# Substitutions in a nanobody against ExbD

The target is biopolymer transport protein ExbD from Pseudomonadota.

Target sequence, possibly a single domain: MTPQPPMPDPVKNKVGVDADGVIRWNGAAIDRLTLRQYLAASLRMPVEPELQFQPDAAARYLAVDEVLADIRRSGVTKLGFVGNERYRDF

Starting nanobody, numbered sequentially along the chain: QVQLQESGGGLVQAGGSLRLSCAASGRTSSLRFMGWFRQAPGKEREFVATVAVRFGIAVYADFVKGRFTLSRDNAKNMVYLQMNSLKPEDTAVYYCGASESYRNPKNPRYYDYWGQGTQVTVSS

Backbone model:
């Protein structure tokens, strides 16, 4: 039995890129195909959920750029970068 | 090294509009964010809006509420802030900032370059 991929949360989701270039959606490691599927699913919801983008401080800029490119192409409109004051946790 | 030059500030009555401009020159290919912060007397520098310059993705402070629009001319390394429905509480010195990092773009501590600022005064 293959696990079902997690669905986007209907209210708020978080996408990140860790130091090794792994994309994380709400903490779960995903690939770029899955990222694009989650972005598309978010747009099909009755109310577009918020999407927070928080790359790791050590994430390579190419990996971050690729994720941002996918986000831009998707057409999501409720994109935020992390707005809390906790950046120094790195 | 990057230099930033703001323009477009001034005095305007409440409900009015202003358009701020920021020109970036120098080694701009390393920039990741360009944006606007503001500082009223006796207050901390406050995030207004920023754009991920490689992708045109803009983010806004909550207090903006659609009154301000950030745009960018990619070919000229220009960032613009269209400010509509201005209120007296928008009175501040507005600073253009630029960051070489994808760190928290709402935190002024992670901006590497700053302009001299342009005064915006909104009278009642």
């Amino acid at each position: 039995m293959t696990p079902q991929p997690p669905m986007p949360d209907p209210v708020k989701n978080k996408v990140g890129v860790d130091a090794d270039g792994v994309i994380r959606w709400n903490g779960a490691a995903i690939d770029r195909l899955t990222l694009r599927q989650y972005l598309a699913a978010s747009l099909r919801m009755p109310v577009e959920p918020e999407l927070q983008f928080q790359p790791d401080a050590a994430a390579r800029y190419l990996a971050v750029d690729e994720v941002l490119a996918d986000i831009r192409r998707s057409g999501v409109t409720k994109l935020g970068f992390v707005g809390n004051e906790r950046y120094r946790d790195f | 090294q990057v230099q930033l030059q703001e323009s477009g500030g001034g005095l305007v009555q409440a409900g009015g509009s202003l358009r701020l401009s920021c020109a970036a020159s120098g080694r701009t290919s390393s920039l990741r964010f360009m944006g606007w912060f503001r500082q009223a007397p006796g207050k901390e520098r406050e995030f207004v809006a920023t754009v991920a310059v490689r992708f045109g993705i803009a983010v806004y402070a909550d207090f903006v509420k659609g009154r301000f629009t950030l745009s960018r001319d990619n070919a000229k390394n220009m960032v613009y802030l269209q400010m509509n429905s201005l209120k007296p509480e928008d009175t501040a010195v507005y600073y253009c900032g630029a960051s070489e990092s994808y760190r928290n773009p709402k935190n002024p501590r992670y901006y590497d370059y700053w302009g001299q600022g342009t005064q915006v005064t909104v009278s009642s």

Every structure and every verdict on binding here comes from a computed prediction of the interface, not from measurement.

## p.Arg54His

What is the expected affinity change for p.Arg54His? A decrease. Arg54, in the binder's CDR2 loop, forms a salt bridge with target Asp65. The variant cannot be placed reliably, but histidine, shorter and mostly neutral, probably cannot keep that bridge.

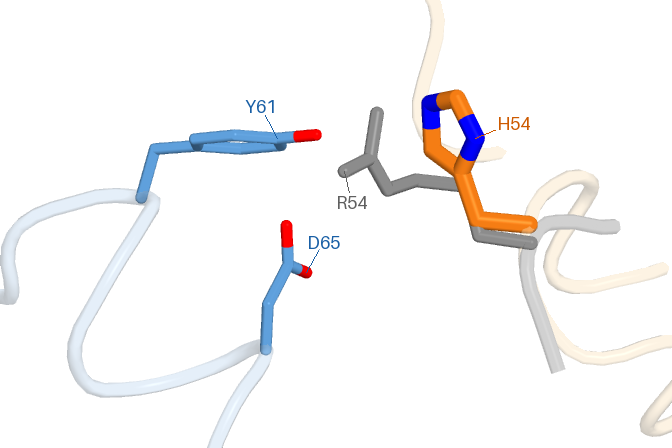
p.Arg54His beside target Tyr61 and Asp65, with the old side chain gray, the new one orange and target residues blue. These views use one predicted model apiece and draw its polar contacts as dashes; the discussion ignores those that don't recur across predictions.

## p.Tyr102Asn

Would you keep p.Tyr102Asn or drop it? Drop it; predicted binding suffers. In CDR3, Tyr102 lies against Val64, Asp65 and Leu68 of a target helix and hydrogen-bonds to Asp65. Asparagine's placement is uncertain, but it presumably covers too little of that surface.

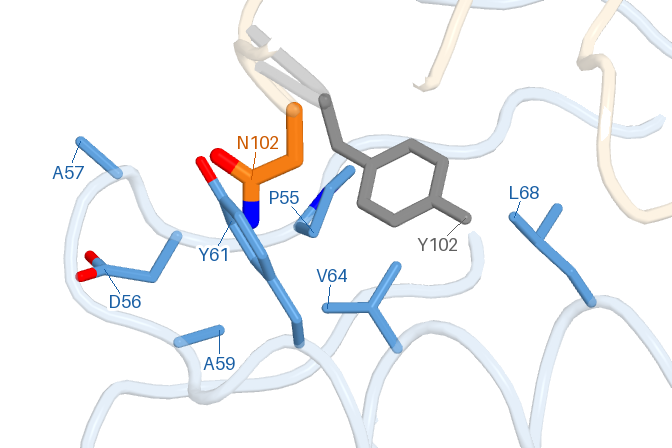
p.Tyr102Asn, overlaid on the earlier pose, with target Tyr61, Val64 and Leu68.

## p.Arg32Tyr, p.Glu100Leu, p.Ser101Ala, p.Pro105Val

True or false: with p.Arg32Tyr, p.Glu100Leu, p.Ser101Ala and p.Pro105Val, the design falls short of the incumbent, the best so far. True; it is predicted to bind less well. CDR1's Arg32 and the backbone of CDR3's Glu100 engage target Tyr61, which Ser101 grazes, while Pro105 meets target Phe81. No dependable structure emerges, and no single substitution can be blamed.

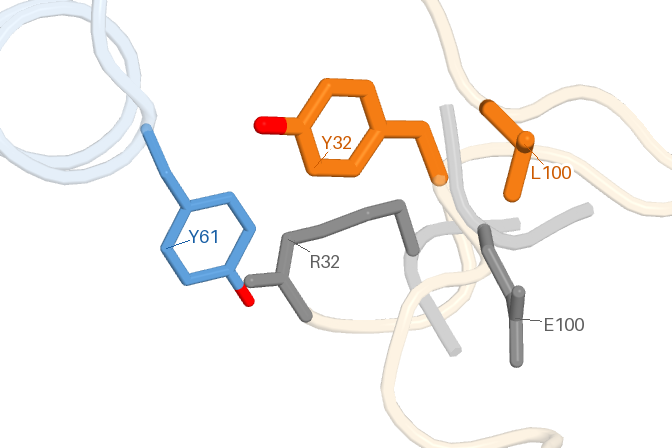
p.Arg32Tyr and p.Glu100Leu beside target Tyr61.

## p.Arg32Trp, p.Tyr110Phe

Does the design with p.Arg32Trp and p.Tyr110Phe hold the target more tightly? Seemingly not; its modelled grip loosens. Binder Arg32 rests on target Tyr61, whereas CDR3's Tyr110 has no consistent partner. Suspicion falls on the bulky tryptophan, though it is not tested alone and its contacts are unresolved.

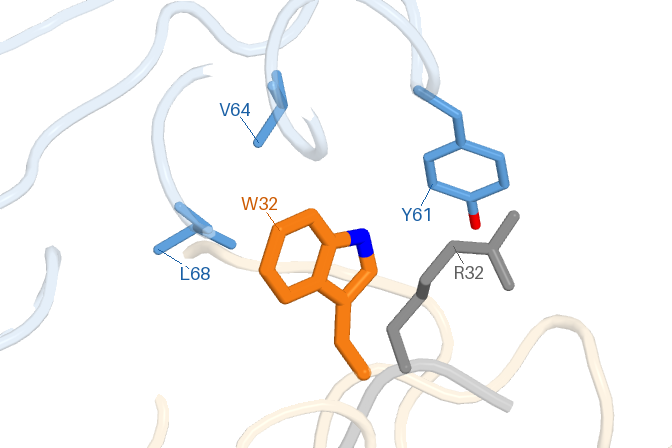
p.Arg32Trp with target Tyr61, Val64 and Leu68.

## p.Ile57Phe, p.Pro105Arg, p.Lys106Asn, p.Tyr110His

Where do p.Ile57Phe, p.Pro105Arg, p.Lys106Asn and p.Tyr110His leave the design relative to the incumbent? Below it in predicted binding. CDR2's Ile57 touches target Arg72 and Leu79, while binder Pro105 and Lys106 meet target Phe81 and Gly83, respectively. Larger residues at 57 and 105 may crowd this surface, but the model is too uncertain to show it.

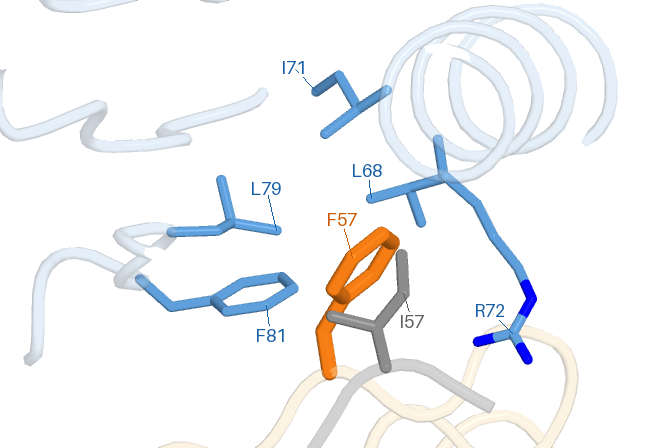
p.Ile57Phe with target Leu68, Arg72, Leu79 and Phe81.

## p.Ser101Gly, p.Arg103Gly, p.Pro105Gly, p.Lys106Gly

What affinity change is expected from p.Ser101Gly, p.Arg103Gly, p.Pro105Gly and p.Lys106Gly? A decrease. CDR3 gives up side chains that meet target Ala57, Phe81 and Gly83, and no clear binding geometry remains. Four glycines together may leave the loop too flexible.

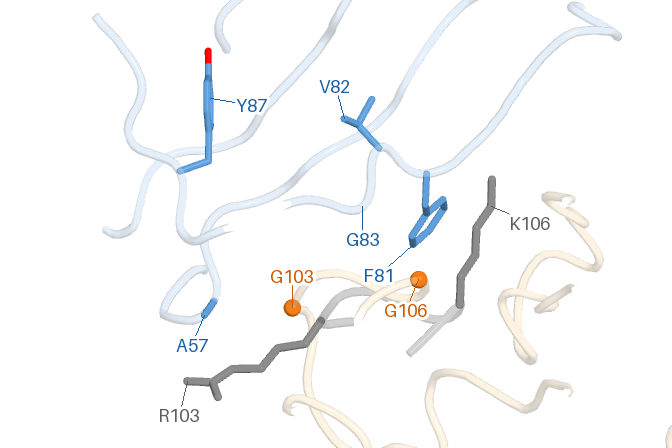
p.Arg103Gly and p.Lys106Gly with target Ala57, Phe81 and Gly83.

## p.Phe55His, p.Lys106Arg

Would you keep or drop p.Phe55His with p.Lys106Arg? Keep the pair; predicted binding improves. In CDR2, His55 preserves phenylalanine's contacts with target Asp65, Leu68 and Ala69 and its backbone hydrogen bond to Arg72, adding a hydrogen bond to Asp65. Binder Arg106 trades lysine's contact with target Gly83 for a hydrogen bond to the Phe81 backbone, and binder Ile57 reaches target Leu68. Either new bond could help, and both substitutions pass into the new incumbent.

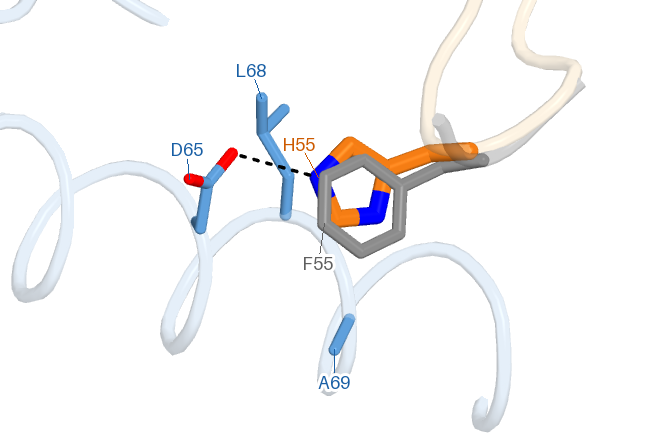
p.Phe55His with target Asp65, Leu68 and Ala69.

## p.Arg54Ser, p.Ser101Arg, p.Arg103Lys, p.Arg109Lys

True or false: with p.Arg54Ser, p.Ser101Arg, p.Arg103Lys and p.Arg109Lys, the design no longer matches the incumbent. True; predicted binding is far weaker. Binder Arg54 and Arg109 form salt bridges with target Asp65 and Asp89, respectively, though Arg109 also lies near the target's positive Arg88. Binder Ser101 and Arg103 make only glancing contact. Losing the Asp65 bridge is a plausible cause, with no reliable structure to confirm it.

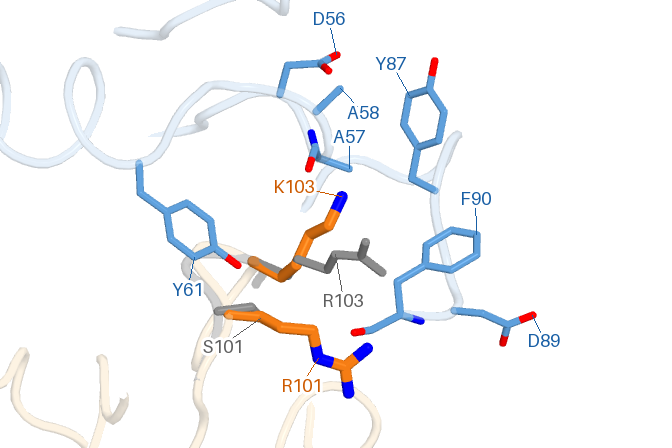
p.Arg103Lys and p.Ser101Arg, overlaid on the earlier pose, with target Ala57, Tyr61 and Asp89.

## p.Ser101Glu, p.Tyr102Phe, p.Arg106Gly, p.Tyr110Asp

Do p.Ser101Glu, p.Tyr102Phe, p.Arg106Gly and p.Tyr110Asp tighten the hold? Seemingly not; the modelled grip loosens greatly. Phenylalanine lacks the hydroxyl that Tyr102 offers target Asp65, and glycine lacks the side chain with which Arg106 reaches target Phe81. Binder Tyr110, now against target Arg88, loses its ring, and CDR3 gains two acids. The new arrangement is unclear, and these effects cannot be separated.

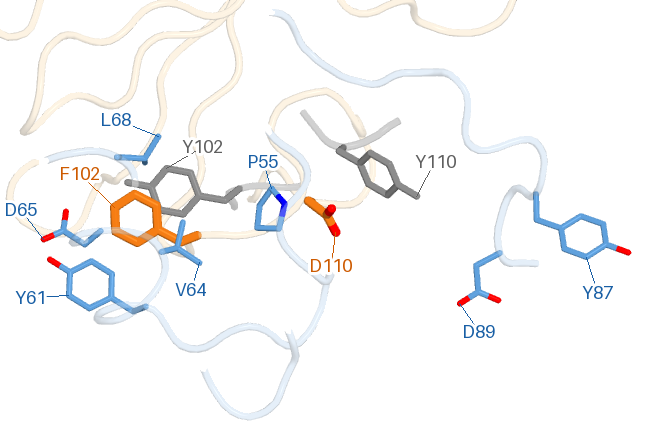
p.Tyr102Phe and p.Tyr110Asp with target Tyr61, Asp65, Tyr87 and Asp89.

## p.Val59Leu, p.Pro105Ser

Where does the design with p.Val59Leu and p.Pro105Ser land? Below the incumbent, by prediction. Val59 in CDR2 and Pro105 in CDR3 both lean on target Phe81. A longer side chain and a polar one may fit that ring poorly, though neither can be located with confidence.

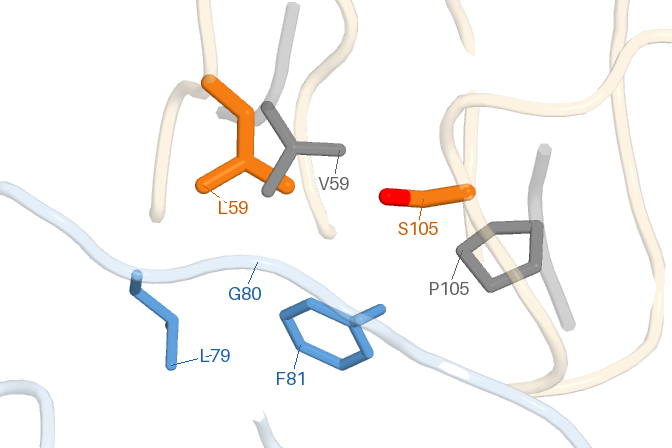
p.Val59Leu and p.Pro105Ser with target Leu79, Gly80 and Phe81.

## p.Arg32Met

How is affinity expected to change with p.Arg32Met? It falls. Binder Arg32 lies on target Tyr61, while methionine yields no trustworthy complex. Methionine is also long and flexible but uncharged, so the aromatic ring may prefer arginine's flat, positive tip.

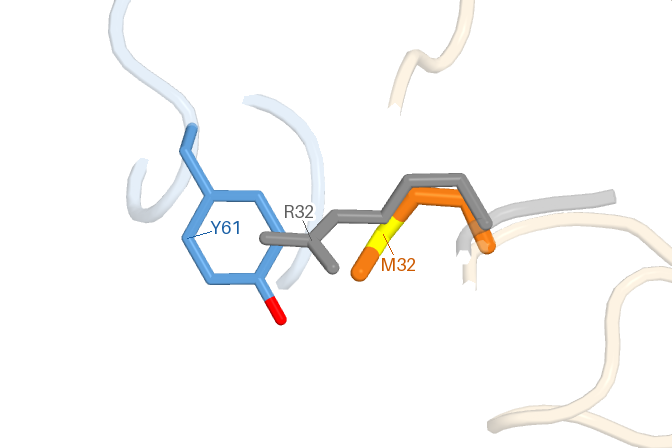
p.Arg32Met beside target Tyr61.

## p.Phe33Ser, p.Arg54Tyr, p.Tyr102Ala, p.Arg103Asn

Would you keep p.Phe33Ser, p.Arg54Tyr, p.Tyr102Ala and p.Arg103Asn? Drop them; predicted binding suffers badly. The binder loses a CDR1 ring against target Phe81, the charge facing Asp65 and the CDR3 ring on the helix, while binder Arg103 has only a faint contact to lose. No settled complex emerges, perhaps because several anchors go at once.

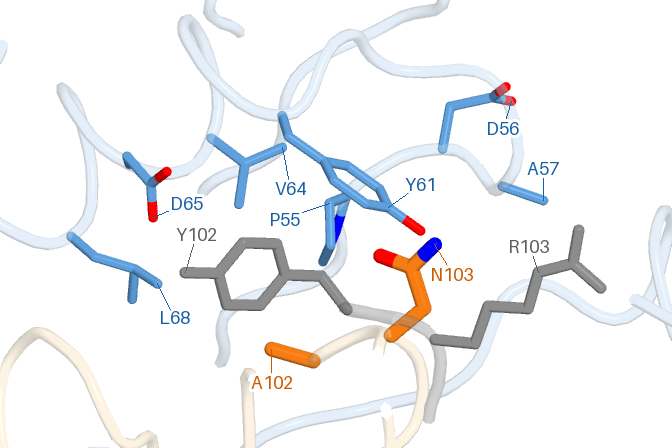
p.Tyr102Ala and p.Arg103Asn, overlaid on the earlier pose, with target Ala57, Val64, Asp65 and Leu68.

## p.Ala52Val, p.His55Phe, p.Arg103Tyr, p.Arg106Gly

True or false: with p.Ala52Val, p.His55Phe, p.Arg103Tyr and p.Arg106Gly, the design trails the incumbent. False; it is predicted to bind better. In CDR2, Val52 reaches target Phe81, where alanine has no steady contact. Binder Tyr103 lies against target Asp56 and Ala57, where arginine only brushes Ala57.

Restoring Phe55 and introducing Gly106 sacrifice hydrogen bonds to target Asp65 and Phe81. The binder also shifts, parting its Ile57 from target Leu68 and its Asn104 from target Val82. The new packing may outweigh these losses, but credit belongs to the set, and all four carry forward.

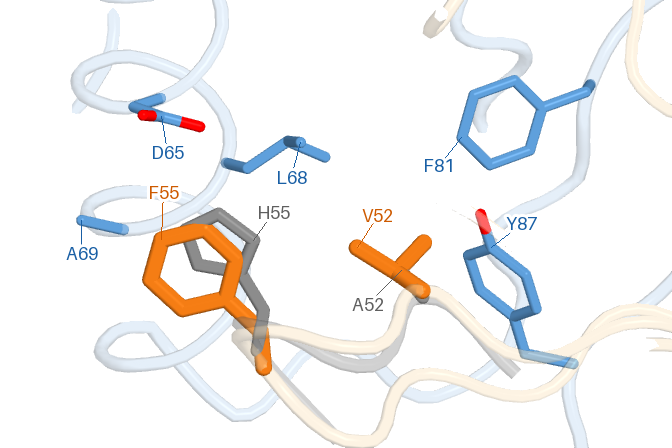
p.His55Phe and p.Ala52Val with target Asp65, Leu68, Ala69 and Phe81.

## p.Pro105Gly

Does the p.Pro105Gly design hold on more tightly? Seemingly yes; predicted binding is far stronger. Glycine only skims target Phe81, which proline presses against, so the local contact cannot explain the gain. However, the binder shifts: its framework Phe47 and CDR2 Thr50 now meet Phe81, and its Val52 meets target Leu68.

Removing proline's ring plausibly allows a better seating, and this design becomes the incumbent. The same substitution appears in the four-glycine design, so a losing group need not condemn each member.

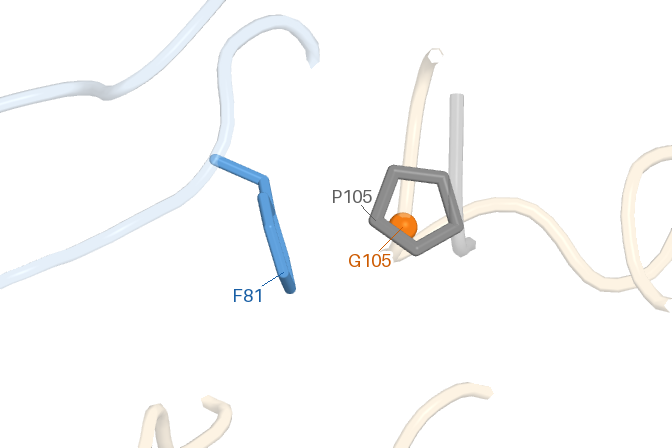
p.Pro105Gly beside target Phe81.

## p.Arg32Ile

Where does p.Arg32Ile land relative to the incumbent? Below it in computed binding. Isoleucine scarcely reaches target Tyr61, on which arginine rests. Packing is also lost between binder Val52 and target Leu68, and between binder Arg54 and target Asp65, suggesting that Arg32 steadies the wider interface.

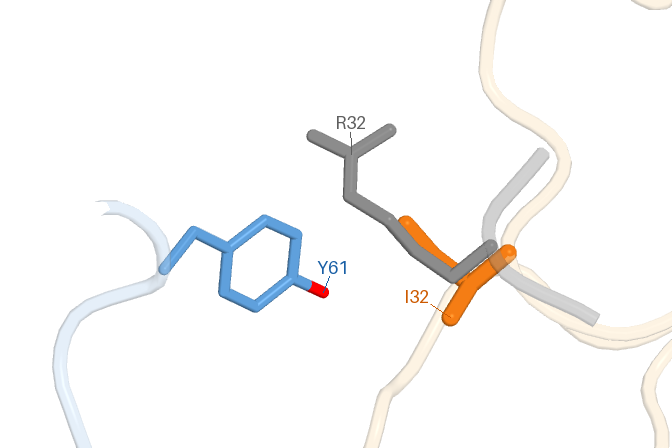
p.Arg32Ile beside target Tyr61.

## p.Phe55Asn

What is the expected affinity change for p.Phe55Asn? A large decrease. Binder Phe55 covers Asp65, Leu68 and Ala69 on the target helix, while asparagine gives no convincing placement. Since histidine also makes those contacts, a ring seems to be what matters here.

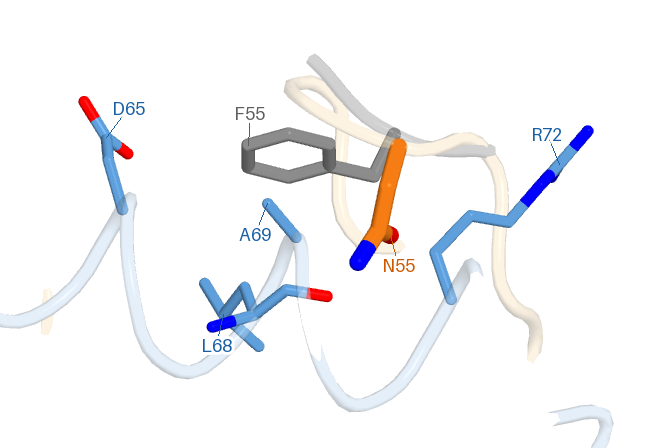
p.Phe55Asn, overlaid on the earlier pose, with target Asp65, Leu68, Ala69 and Arg72.

## p.Val52Trp, p.Gly106Trp

Would you keep or drop p.Val52Trp with p.Gly106Trp? Drop the pair; predicted binding falls sharply. Binder Val52 sits against target Leu68, and Gly106 just grazes target Phe81. Two tryptophans probably overfill the space, although their positions are unresolved and either could be responsible.

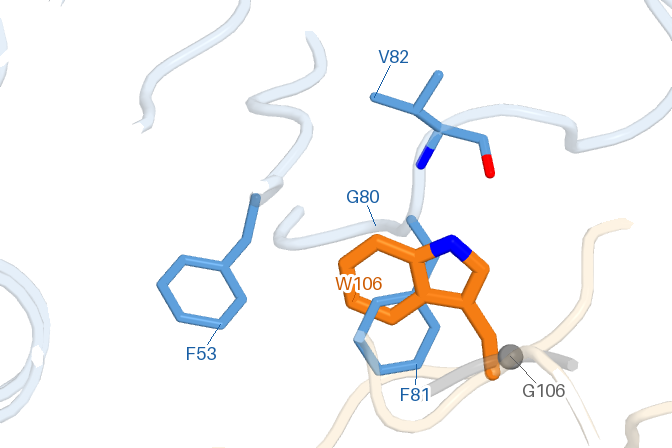
p.Gly106Trp, overlaid on the earlier pose, with target Phe53, Gly80, Phe81 and Val82.

## p.Tyr102Leu

True or false: p.Tyr102Leu leaves the design behind the incumbent. True; it is predicted to bind far less well. Binder Tyr102 now contacts target Phe53, Tyr61, Val64, Asp65 and Leu68, still hydrogen-bonding to Asp65. Leucine gives no credible pose, which suggests that hydrophobicity alone cannot replace the ring and hydroxyl.

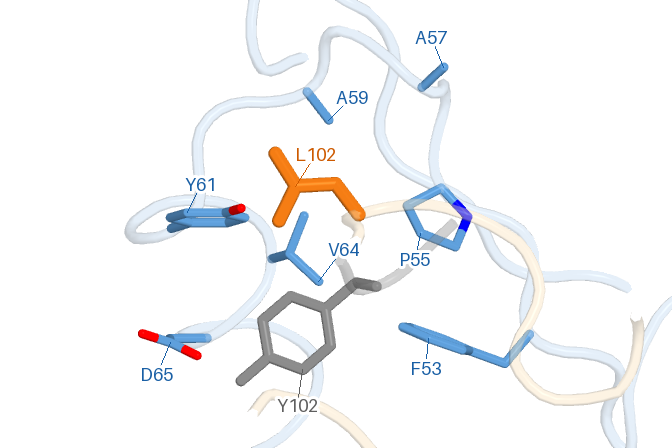
p.Tyr102Leu, overlaid on the earlier pose, with target Phe53, Tyr61, Val64 and Asp65.

## p.Gly106Gln

Does p.Gly106Gln tighten the hold? Seemingly not; the modelled grip is far looser. Where glycine hardly meets the target, glutamine lies against Gly80 and Phe81 and hydrogen-bonds to the Phe81 backbone. The binder shifts, its Val52 and Gly105 engaging Phe81 and its Asn104 meeting target Val82. Meanwhile, binder Phe47, Val59 and Tyr103 lose target Phe81, Gly80 and Asp56, respectively. This exchange does not readily explain so large a drop; the previous seating may simply be better.

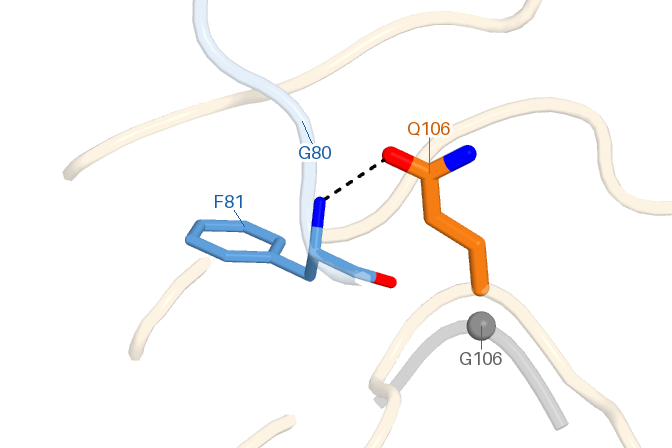
p.Gly106Gln with target Gly80 and Phe81.

## The resulting design

The overall best is the incumbent established by p.Pro105Gly. It differs from the start by p.Ala52Val, p.Arg103Tyr, p.Pro105Gly and p.Lys106Gly, and is predicted to bind far better, with a confidently modelled interface.

Its sequence: QVQLQESGGGLVQAGGSLRLSCAASGRTSSLRFMGWFRQAPGKEREFVATVVVRFGIAVYADFVKGRFTLSRDNAKNMVYLQMNSLKPEDTAVYYCGASESYYNGGNPRYYDYWGQGTQVTVSS

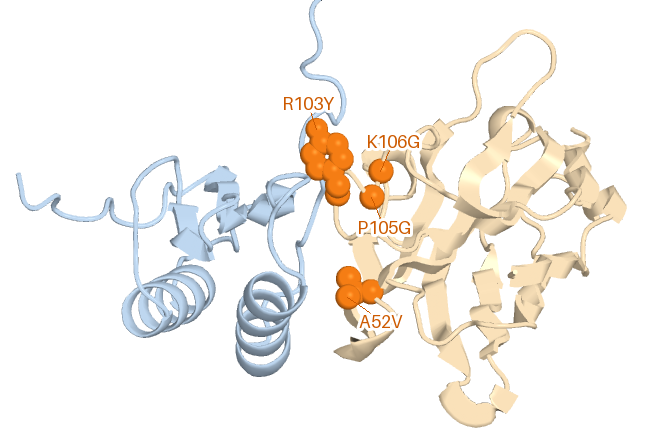
The whole final complex, with the target pale blue, the binder pale orange and side chains that differ from the start as orange spheres.

So what does ExbD want from a binder? Along the target helix, the predictions favor arginine at binder position 32 against Tyr61, arginine at 54 to pair with Asp65, a ring at 55 over Leu68 and Ala69, and tyrosine at 102 for packing and hydrogen bonding. Binder Val52 and Tyr103 belong to the favored combination, though neither is tested alone.

Around target Phe81, the predictions favor a cradle of binder Phe33, Phe47, Thr50 and Val59, with glycines at 105 and 106 apparently leaving it room. They argue against replacing the arginines at 32 and 54, removing the rings at 55 and 102, or enlarging 106 once that cradle forms, even when doing so adds hydrogen bonds.